Side-chain substitutions in a minibinder against a Burkholderiaceae Nudix hydrolase domain-containing protein

The target was a Nudix hydrolase domain-containing protein from Burkholderiaceae, of which the sequence used may represent a single domain. The site was a mostly helical surface near its C-terminal end.

Target sequence: MKWPSSFSGSKIALFWRREILAYRRDDKPTIPFPGLWDLPEGGREGDETPEECVFREVFEEFGICLSPDRIYWSKLYSATSPNGQPQCFFAGWLTDADVAAIRFGDEGQTWAFMDVDAYLRHPEAIKALQHRVAEFLESHAARLTE

The starting design was a three-helix minibinder of 71 residues: SALELIIRLIKLSGNMYPLMEQGKKEEVEEALEEFEEAYEEYKKLPATEEDKAFLKEMKKIKNTVRKYLKQ

A model of the two together, with the target as the first chain:
Amino acid sequence: MKWPSSFSGSKIALFWRREILAYRRDDKPTIPFPGLWDLPEGGREGDETPEECVFREVFEEFGICLSPDRIYWSKLYSATSPNGQPQCFFAGWLTDADVAAIRFGDEGQTWAFMDVDAYLRHPEAIKALQHRVAEFLESHAARLTE
Amino acid sequence: SALELIIRLIKLSGNMYPLMEQGKKEEVEEALEEFEEAYEEYKKLPATEEDKAFLKEMKKIKNTVRKYLKQ
Repeated sequence: MKWPSSFSGSKIALFWRREILAYRRDDKPTIPFPGLWDLPEGGREGDETPEECVFREVFEEFGICLSPDRIYWSKLYSATSPNGQPQCFFAGWLTDADVAAIRFGDEGQTWAFMDVDAYLRHPEAIKALQHRVAEFLESHAARLTE
Repeated sequence: SALELIIRLIKLSGNMYPLMEQGKKEEVEEALEEFEEAYEEYKKLPATEEDKAFLKEMKKIKNTVRKYLKQ
């Protein structure tokens, strides 16, 4: 995929078996989507490509060096605000070894692997992200059963 | 399968809203027909509390789109 010269950051749907890695946003009325389930993300730093950005964020949050062959899909999504930059969205599968190597930070983040169908139906998950995940799974759901 | 129906319902609901904003009524009608088919199939499955909450949300979306098409 050809990426734009500017983007705000990268977000990723990371699956393991039939589960998706998600986190609970702070439940504060002063931030967007308070208390909702979100997906791993990070803002662009320097001149990073979208891929470099997402691999850096996965390393910073989980302590693993994600192999590029874990990524099966990517798509550019418009900013949620009228004047915002687009966000790059990735999707892929972790191996059992990747998951065994994860080291969550000690900053009190509420990370969880959640069953995919529970995530997709979750009344407190960010709707736009449920839609992005469904777009990916429309052609990749067979991987959930292997 | 239940997961395939969930995926289809979510994808169709996300596609219909932009089409409504663009005034593409015929495309909205086609998407709604597919949505209603998946919705009725999903209703036939044994339901958890999560399924019931999800169906309630999908019913609201269906009704919103139907109202749009009647104008």

All structures and effects on binding were computed from a model of the complex, not measured.

In the starting model, the binder's first helix laid Ile6, Ile7 and Ile10 across a nonpolar patch formed by target Leu120, Ala134 and Leu137. Charged and polar target residues bordered this patch, and the binder's third helix reached two of them, Arg121 and Lys127. Each round applied several substitutions to the best design so far, termed the baseline, and was compared with it.

Round 1 combined p.Ile7Phe with p.Asp51Glu and ranked far worse than the starting design. Binder Ile7 had rested against target Ala134, Leu137 and Glu138, while Asp51, in the third helix, had formed a salt bridge with target Arg121. The variant could not be placed reliably on the target, so its contacts were unknown. An aromatic ring may have fitted the patch poorly, or the longer glutamate may have misplaced an otherwise conserved charge.

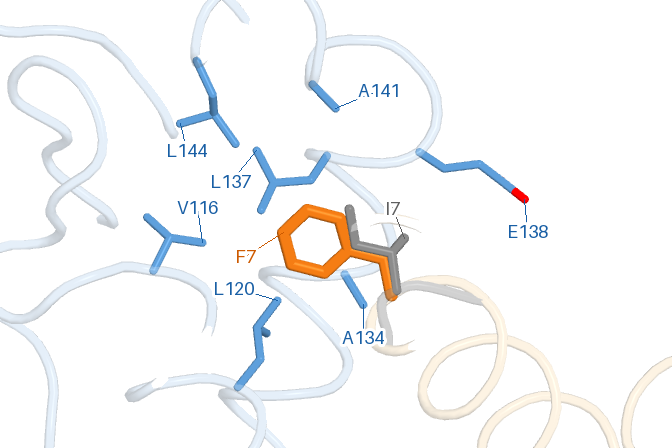
The p.Ile7Phe substitution, overlaid on the baseline pose near target Ala134, Leu137 and Glu138, with the old side chain in gray, the new one in orange and target residues in blue. The close-ups each come from a single predicted structure, whose polar contacts are dashed; the text follows the consensus of the predictions, so the two can differ.

In round 2, p.Ile7Glu, p.Ile10Met and p.Tyr42His were predicted to destabilize the complex greatly. Binder Ile10 had contacted target Leu120, Gln130, His131 and Ala134, whereas Tyr42, in the second helix, only grazed target Arg121. No dependable pose emerged. Burying a carboxylate at position 7 would plausibly be costly, although the other substitutions could also have contributed.

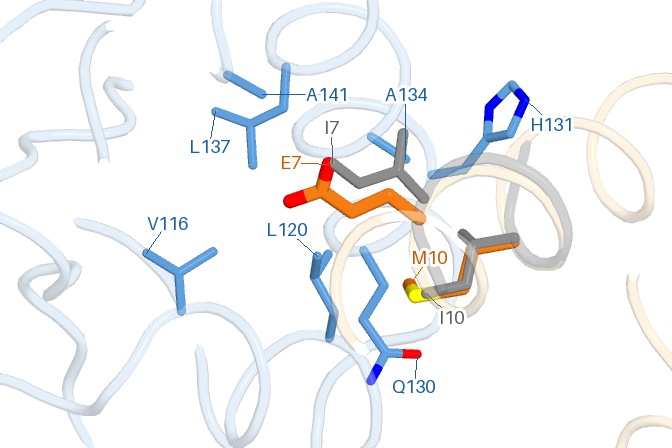
The p.Ile10Met and p.Ile7Glu substitutions, overlaid on the baseline pose beside target Leu120, His131, Ala134 and Leu137.

Round 3 introduced p.Leu3Lys, p.Asp51Glu and p.Glu57Arg, which the calculation strongly disfavored. Binder Leu3, near the start of the first helix, had lain against target Asp117, and Glu57, in the third, had paired with target Lys127. The variant's placement was uncertain. Arginine may have been repelled by that lysine, with the loss of leucine packing and the lengthened acid at position 51 as further possible causes.

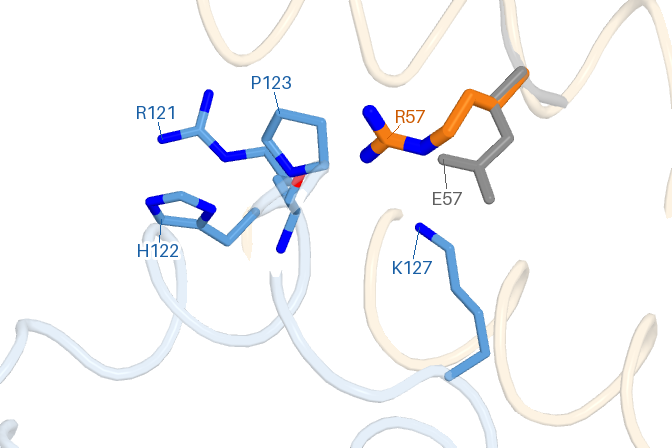
The p.Glu57Arg substitution, superimposed on the baseline pose with target Arg121, His122, Pro123 and Lys127.

With p.Leu3Lys, p.Glu50Leu and p.Glu57Lys, round 4 ranked far lower than the baseline. Binder Glu50, in the third helix, had made only marginal contact with target Arg121, and no new contacts could be assigned with confidence. All three substitutions made the binder more positive, which may have been a poor match for a surface bearing Arg121 and Lys127.

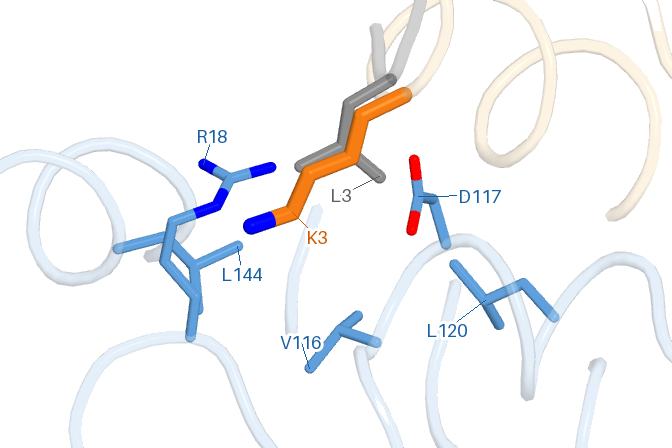
The p.Leu3Lys substitution, superimposed on the baseline pose near target Arg18, Asp117 and Leu144.

The round 5 set, p.Leu3Met, p.Asp51Ser and p.Phe54Val, was computed to be highly unfavorable. In the baseline, the third helix held target Arg121 in two ways, through the charge of Asp51 and through packing by Phe54. Serine cannot form a salt bridge, and valine offers much less surface than phenylalanine. A loosened hold on the arginine was therefore a reasonable inference, though there was no reliable pose to confirm it.

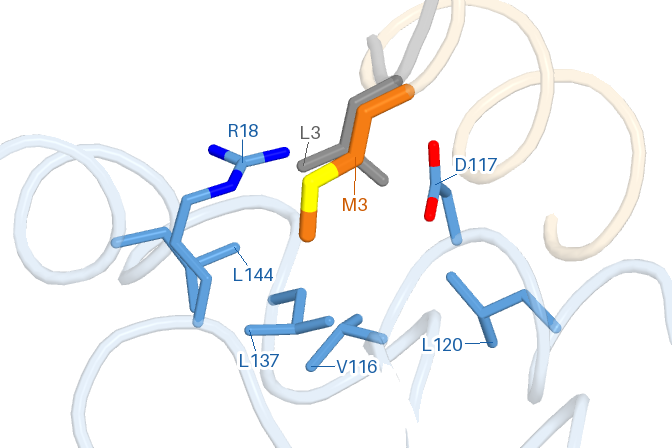
The p.Leu3Met substitution, laid onto the baseline pose among target Val116, Asp117, Leu120 and Leu144.

Round 6 paired p.Lys11Arg with p.Phe54Gln and ranked worse. In the first helix, Arg11 kept the packing and salt bridge that lysine had made with target Glu138 and also reached target Glu135. Gln54 still lay against target Arg121, but binder Ile6 lost its contact with target Leu120. Reduced nonpolar packing may have outweighed the added contact.

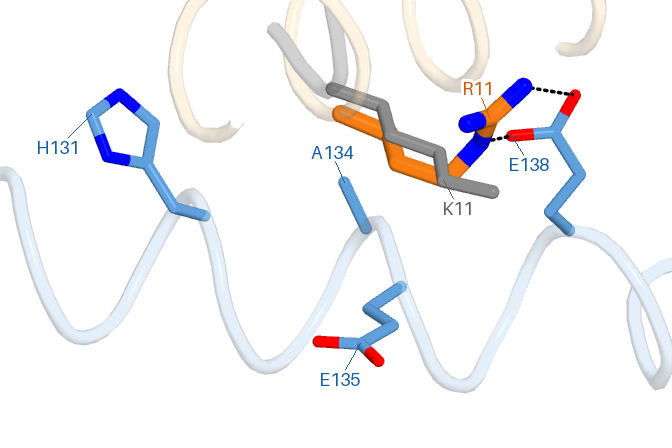
The p.Lys11Arg substitution with target His131, Ala134, Glu135 and Glu138.

In round 7, p.Leu3Arg, p.Thr48Gln and p.Asp51Trp were heavily disfavored by the calculation. Binder Arg3 stayed against target Asp117, added a salt bridge to it and reached target Leu144. Loop position 48 lost a glancing contact with target Arg121, and Trp51 leaned on that arginine without the charge pairing of aspartate. The new salt bridge evidently did not compensate for the other changes, among which the loss of Asp51 was a likely liability.

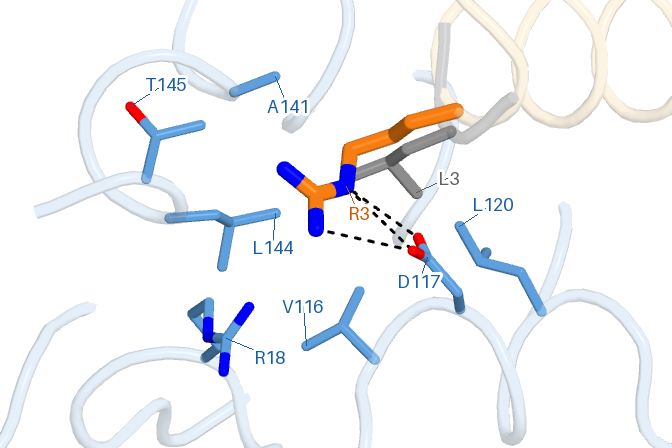
The p.Leu3Arg substitution beside target Arg18, Asp117 and Leu144.

Round 8 tested p.Ile6Leu, p.Gly14Glu and p.Phe54Met, and the variant ranked far lower. Binder Leu6 retained the contacts with target Leu120 and Arg121, and Met54 remained against Arg121. In the first helix, Glu14 met target His131, which glycine had scarcely touched, while Ile10 lost contact with target Gln130. These modest differences did not explain so large a decline.

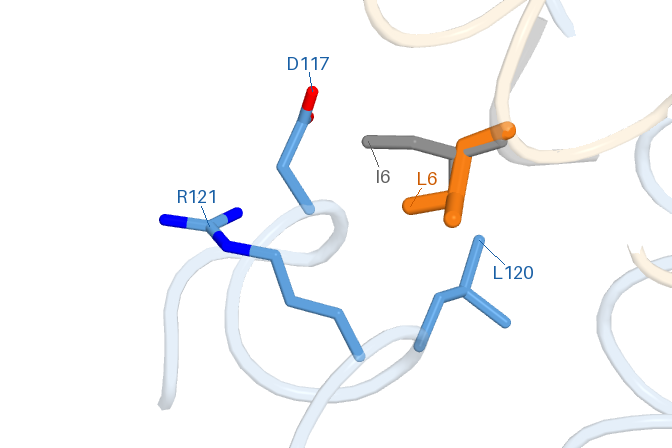
The p.Ile6Leu substitution with target Asp117, Leu120 and Arg121.

In round 9, p.Ile10Val and p.Glu57Met were predicted to stabilize the complex. Binder Val10, shorter by one carbon, kept target Leu120, Gln130 and Ala134 within reach but no longer contacted His131. Met57 gave up the salt bridge to target Lys127 and settled against Pro123 in a target loop. An exposed ion pair often contributes little because water competes for both charges, so nonpolar contact with proline may have been worth more. Alternatively, valine may have seated the helix more comfortably. The effects could not be separated, and both substitutions entered the baseline.

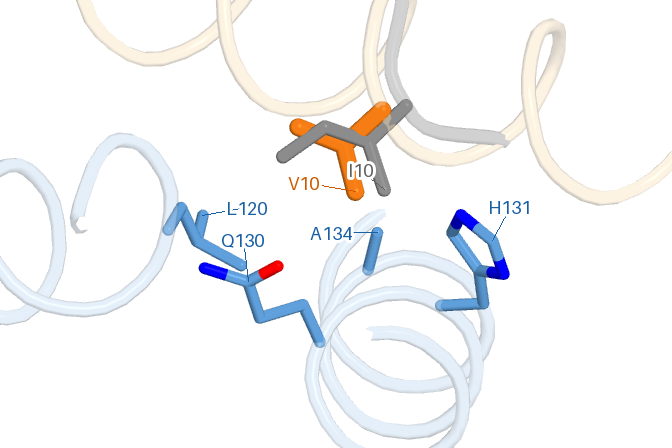
The p.Ile10Val substitution among target Leu120, Gln130, His131 and Ala134.

Round 10 added p.Ile7Trp and p.Gly14Ser and ranked far worse than this new baseline. Binder Ile7 had covered target Ala134, Leu137 and Glu138, with Gly14 just brushing target His131. The variant had no well-defined pose. Tryptophan may have been too bulky to lie between the helices, and even a small side chain at position 14 may have caused crowding.

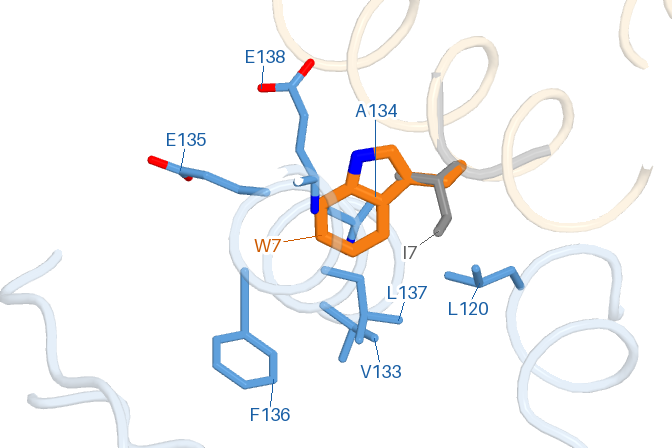
The p.Ile7Trp substitution, overlaid on the baseline pose near target Leu120, Ala134, Leu137 and Glu138.

For round 11, p.Leu3Ile, p.Ile6Gln and p.Asp51Arg were computed to be very unfavorable. In the baseline, binder Leu3 now touched target Leu144 as well as Asp117, and Ile6 spanned target Leu120 and Arg121. Although the variant could not be positioned reliably, the chemistry suggested two problems: a polar amide facing Leu120, and a positive charge facing Arg121 where an acid had been.

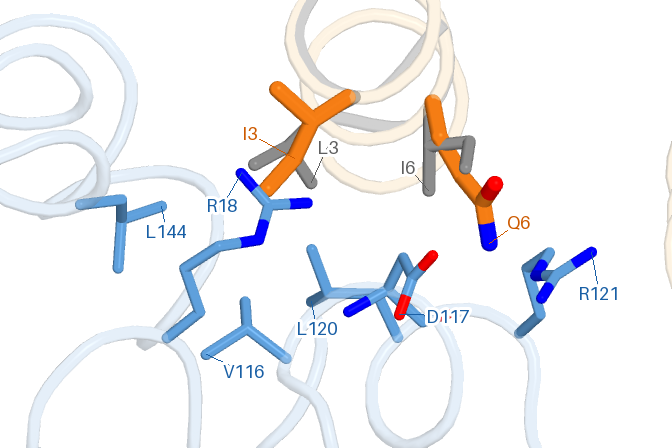
The p.Leu3Ile and p.Ile6Gln substitutions, laid onto the baseline pose with target Asp117, Leu120, Arg121 and Leu144.

Round 12, comprising p.Ile7Gln, p.Val10His and p.Phe54Met, was predicted to destabilize the complex severely. Binder Ile7 and Val10 had both contacted target Ala134, and Phe54 had supported target Arg121. The new contacts were indeterminate. Because alanine lets a partner helix approach closely and offers no side-chain hydrogen bond, longer polar residues probably suited this spot poorly.

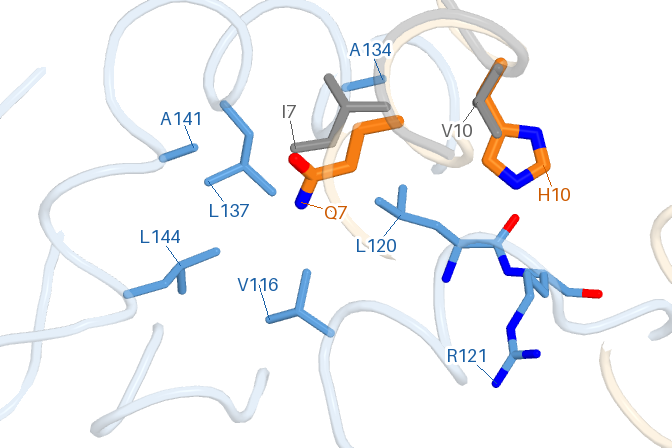
The p.Val10His and p.Ile7Gln substitutions, superimposed on the baseline pose near target Leu120, Ala134 and Leu137.

In round 13, the variant carrying p.Ile7Gly, p.Asp51Met and p.Met57Gln ranked far lower. It lacked the side chains that had contacted target Leu137, paired with Arg121 and rested on Pro123, respectively, and it yielded no trustworthy pose. Glycine leaves a gap and tends to weaken helices, and methionine cannot pair with a charge, so both contacting helices may have been compromised.

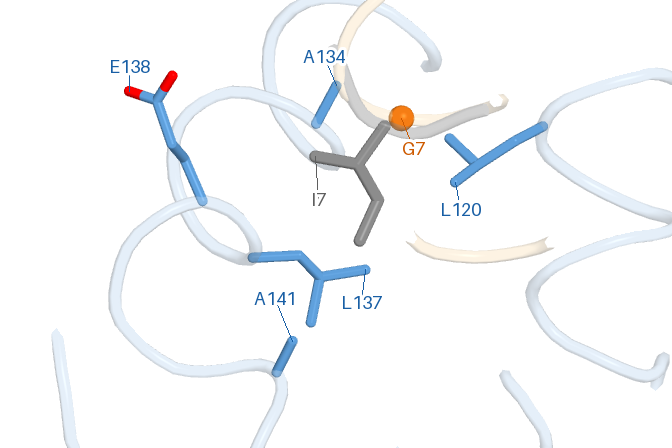
The p.Ile7Gly substitution, overlaid on the baseline pose beside target Ala134, Leu137 and Glu138.

Round 14 brought together p.Leu3Glu and p.Ile6Ala, a pair strongly disfavored by the calculation. The original side chains had covered target Asp117, Leu144, Leu120 and Arg121 between them, and the variant's position was unresolved. Glutamate may have been repelled by Asp117, while alanine was probably too short to replace the packing of isoleucine.

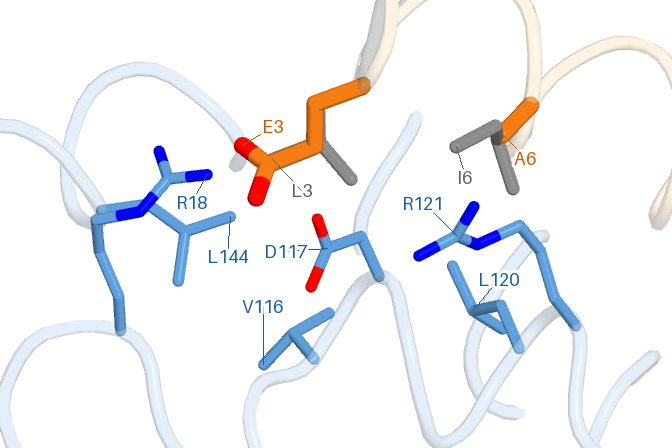
The p.Leu3Glu and p.Ile6Ala substitutions, laid onto the baseline pose near target Asp117, Leu120, Arg121 and Leu144.

Round 15 introduced p.Lys11Tyr, p.Ser13Glu and p.Ala53Gln and ranked higher than the baseline. Binder Tyr11 lost the salt bridge to target Glu138 but spread across Ala134, Glu135 and Glu138, and binder Arg8 took over the charge pairing. Also in the first helix, Glu13 formed a salt bridge with target Lys127 and both packed against and hydrogen-bonded to target His131, whereas serine had made no persistent contact. Position 53, in the third helix, had no steady partner before or after. The gain plausibly arose at positions 11 and 13, although neither was tested alone, and all three substitutions were carried forward.

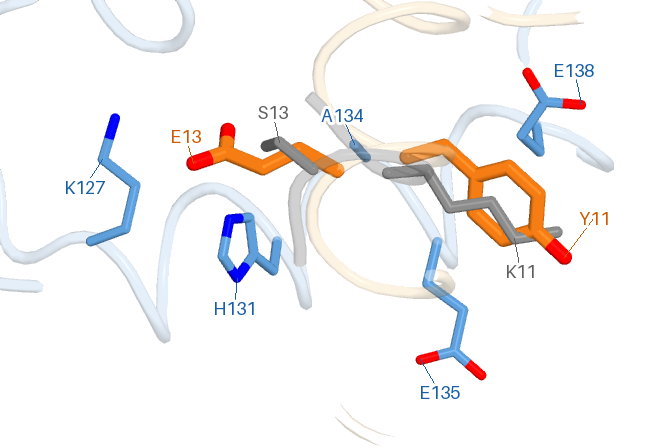
The p.Lys11Tyr and p.Ser13Glu substitutions with target Lys127, His131, Ala134, Glu135 and Glu138.

In round 16, p.Glu21Gly, p.Glu33Lys and p.Lys70Ala left the ranking essentially unchanged. These positions lay in the binder's first, second and third helices, respectively, and none engaged the target consistently with either side chain, which probably explained the neutral result. The baseline was retained.

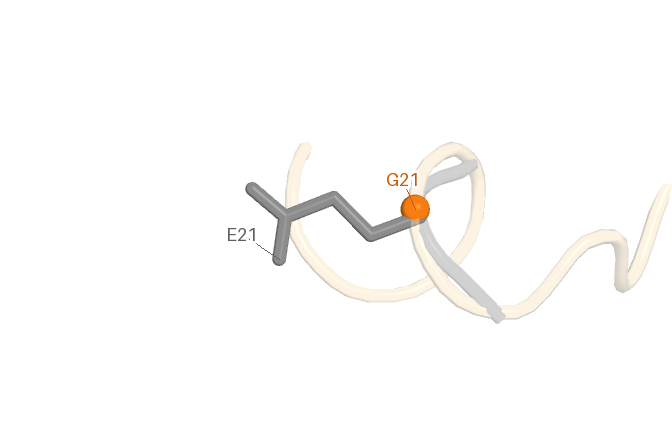
The p.Glu21Gly substitution, with no target residue near enough to be drawn.

The best design overall was that of round 15, which carried p.Ile10Val, p.Lys11Tyr, p.Ser13Glu, p.Ala53Gln and p.Glu57Met. It ranked far better than the starting design, and its interface was predicted with confidence. In this model, binder Val10 also contacted target His131, as the original isoleucine had.

Final sequence: SALELIIRLVYLEGNMYPLMEQGKKEEVEEALEEFEEAYEEYKKLPATEEDKQFLKMMKKIKNTVRKYLKQ

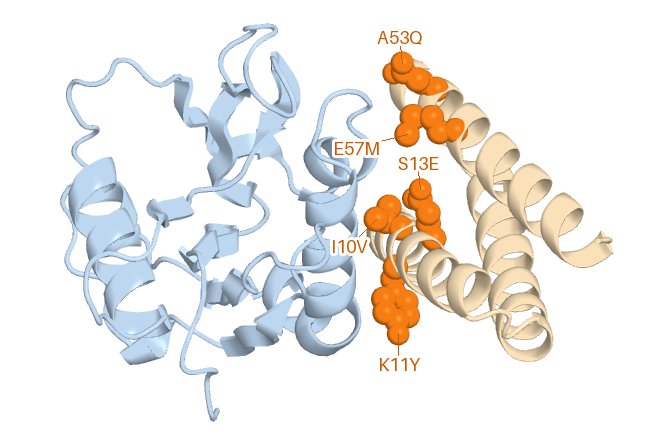
The whole final complex, with the target in pale blue, the binder in pale orange and the side chains that differ from the start as orange spheres.

Taken together, the predictions favored a first helix presenting branched aliphatic side chains to the target's nonpolar patch: Ile6 against Leu120, Ile7 against Ala134 and Leu137, and a compact Val10 against Leu120 and Ala134, with Leu3 extending the contact to Asp117 and Leu144. Around this core, the preferred design laid an aromatic residue at position 11 along target Glu135 and Glu138, paired a basic residue at position 8 with Glu138, and offered an acid at position 13 to target Lys127 and His131. On the third helix, the predictions favored a short acid at position 51 and phenylalanine at position 54 for target Arg121, with a flexible nonpolar residue at position 57 for target Pro123.

Because substitutions were always made in groups, the features to avoid remained inferences. The calculation disfavored every variant that placed an aromatic, polar or glycine residue at position 7, put methionine or histidine at position 10, added a side chain at position 14 or made position 57 positive. It also disfavored every variant that replaced Leu3, Ile6, Asp51 or Phe54, even conservatively. The favored binder kept its aliphatic core and its hold on target Arg121, and added complementary contacts around them.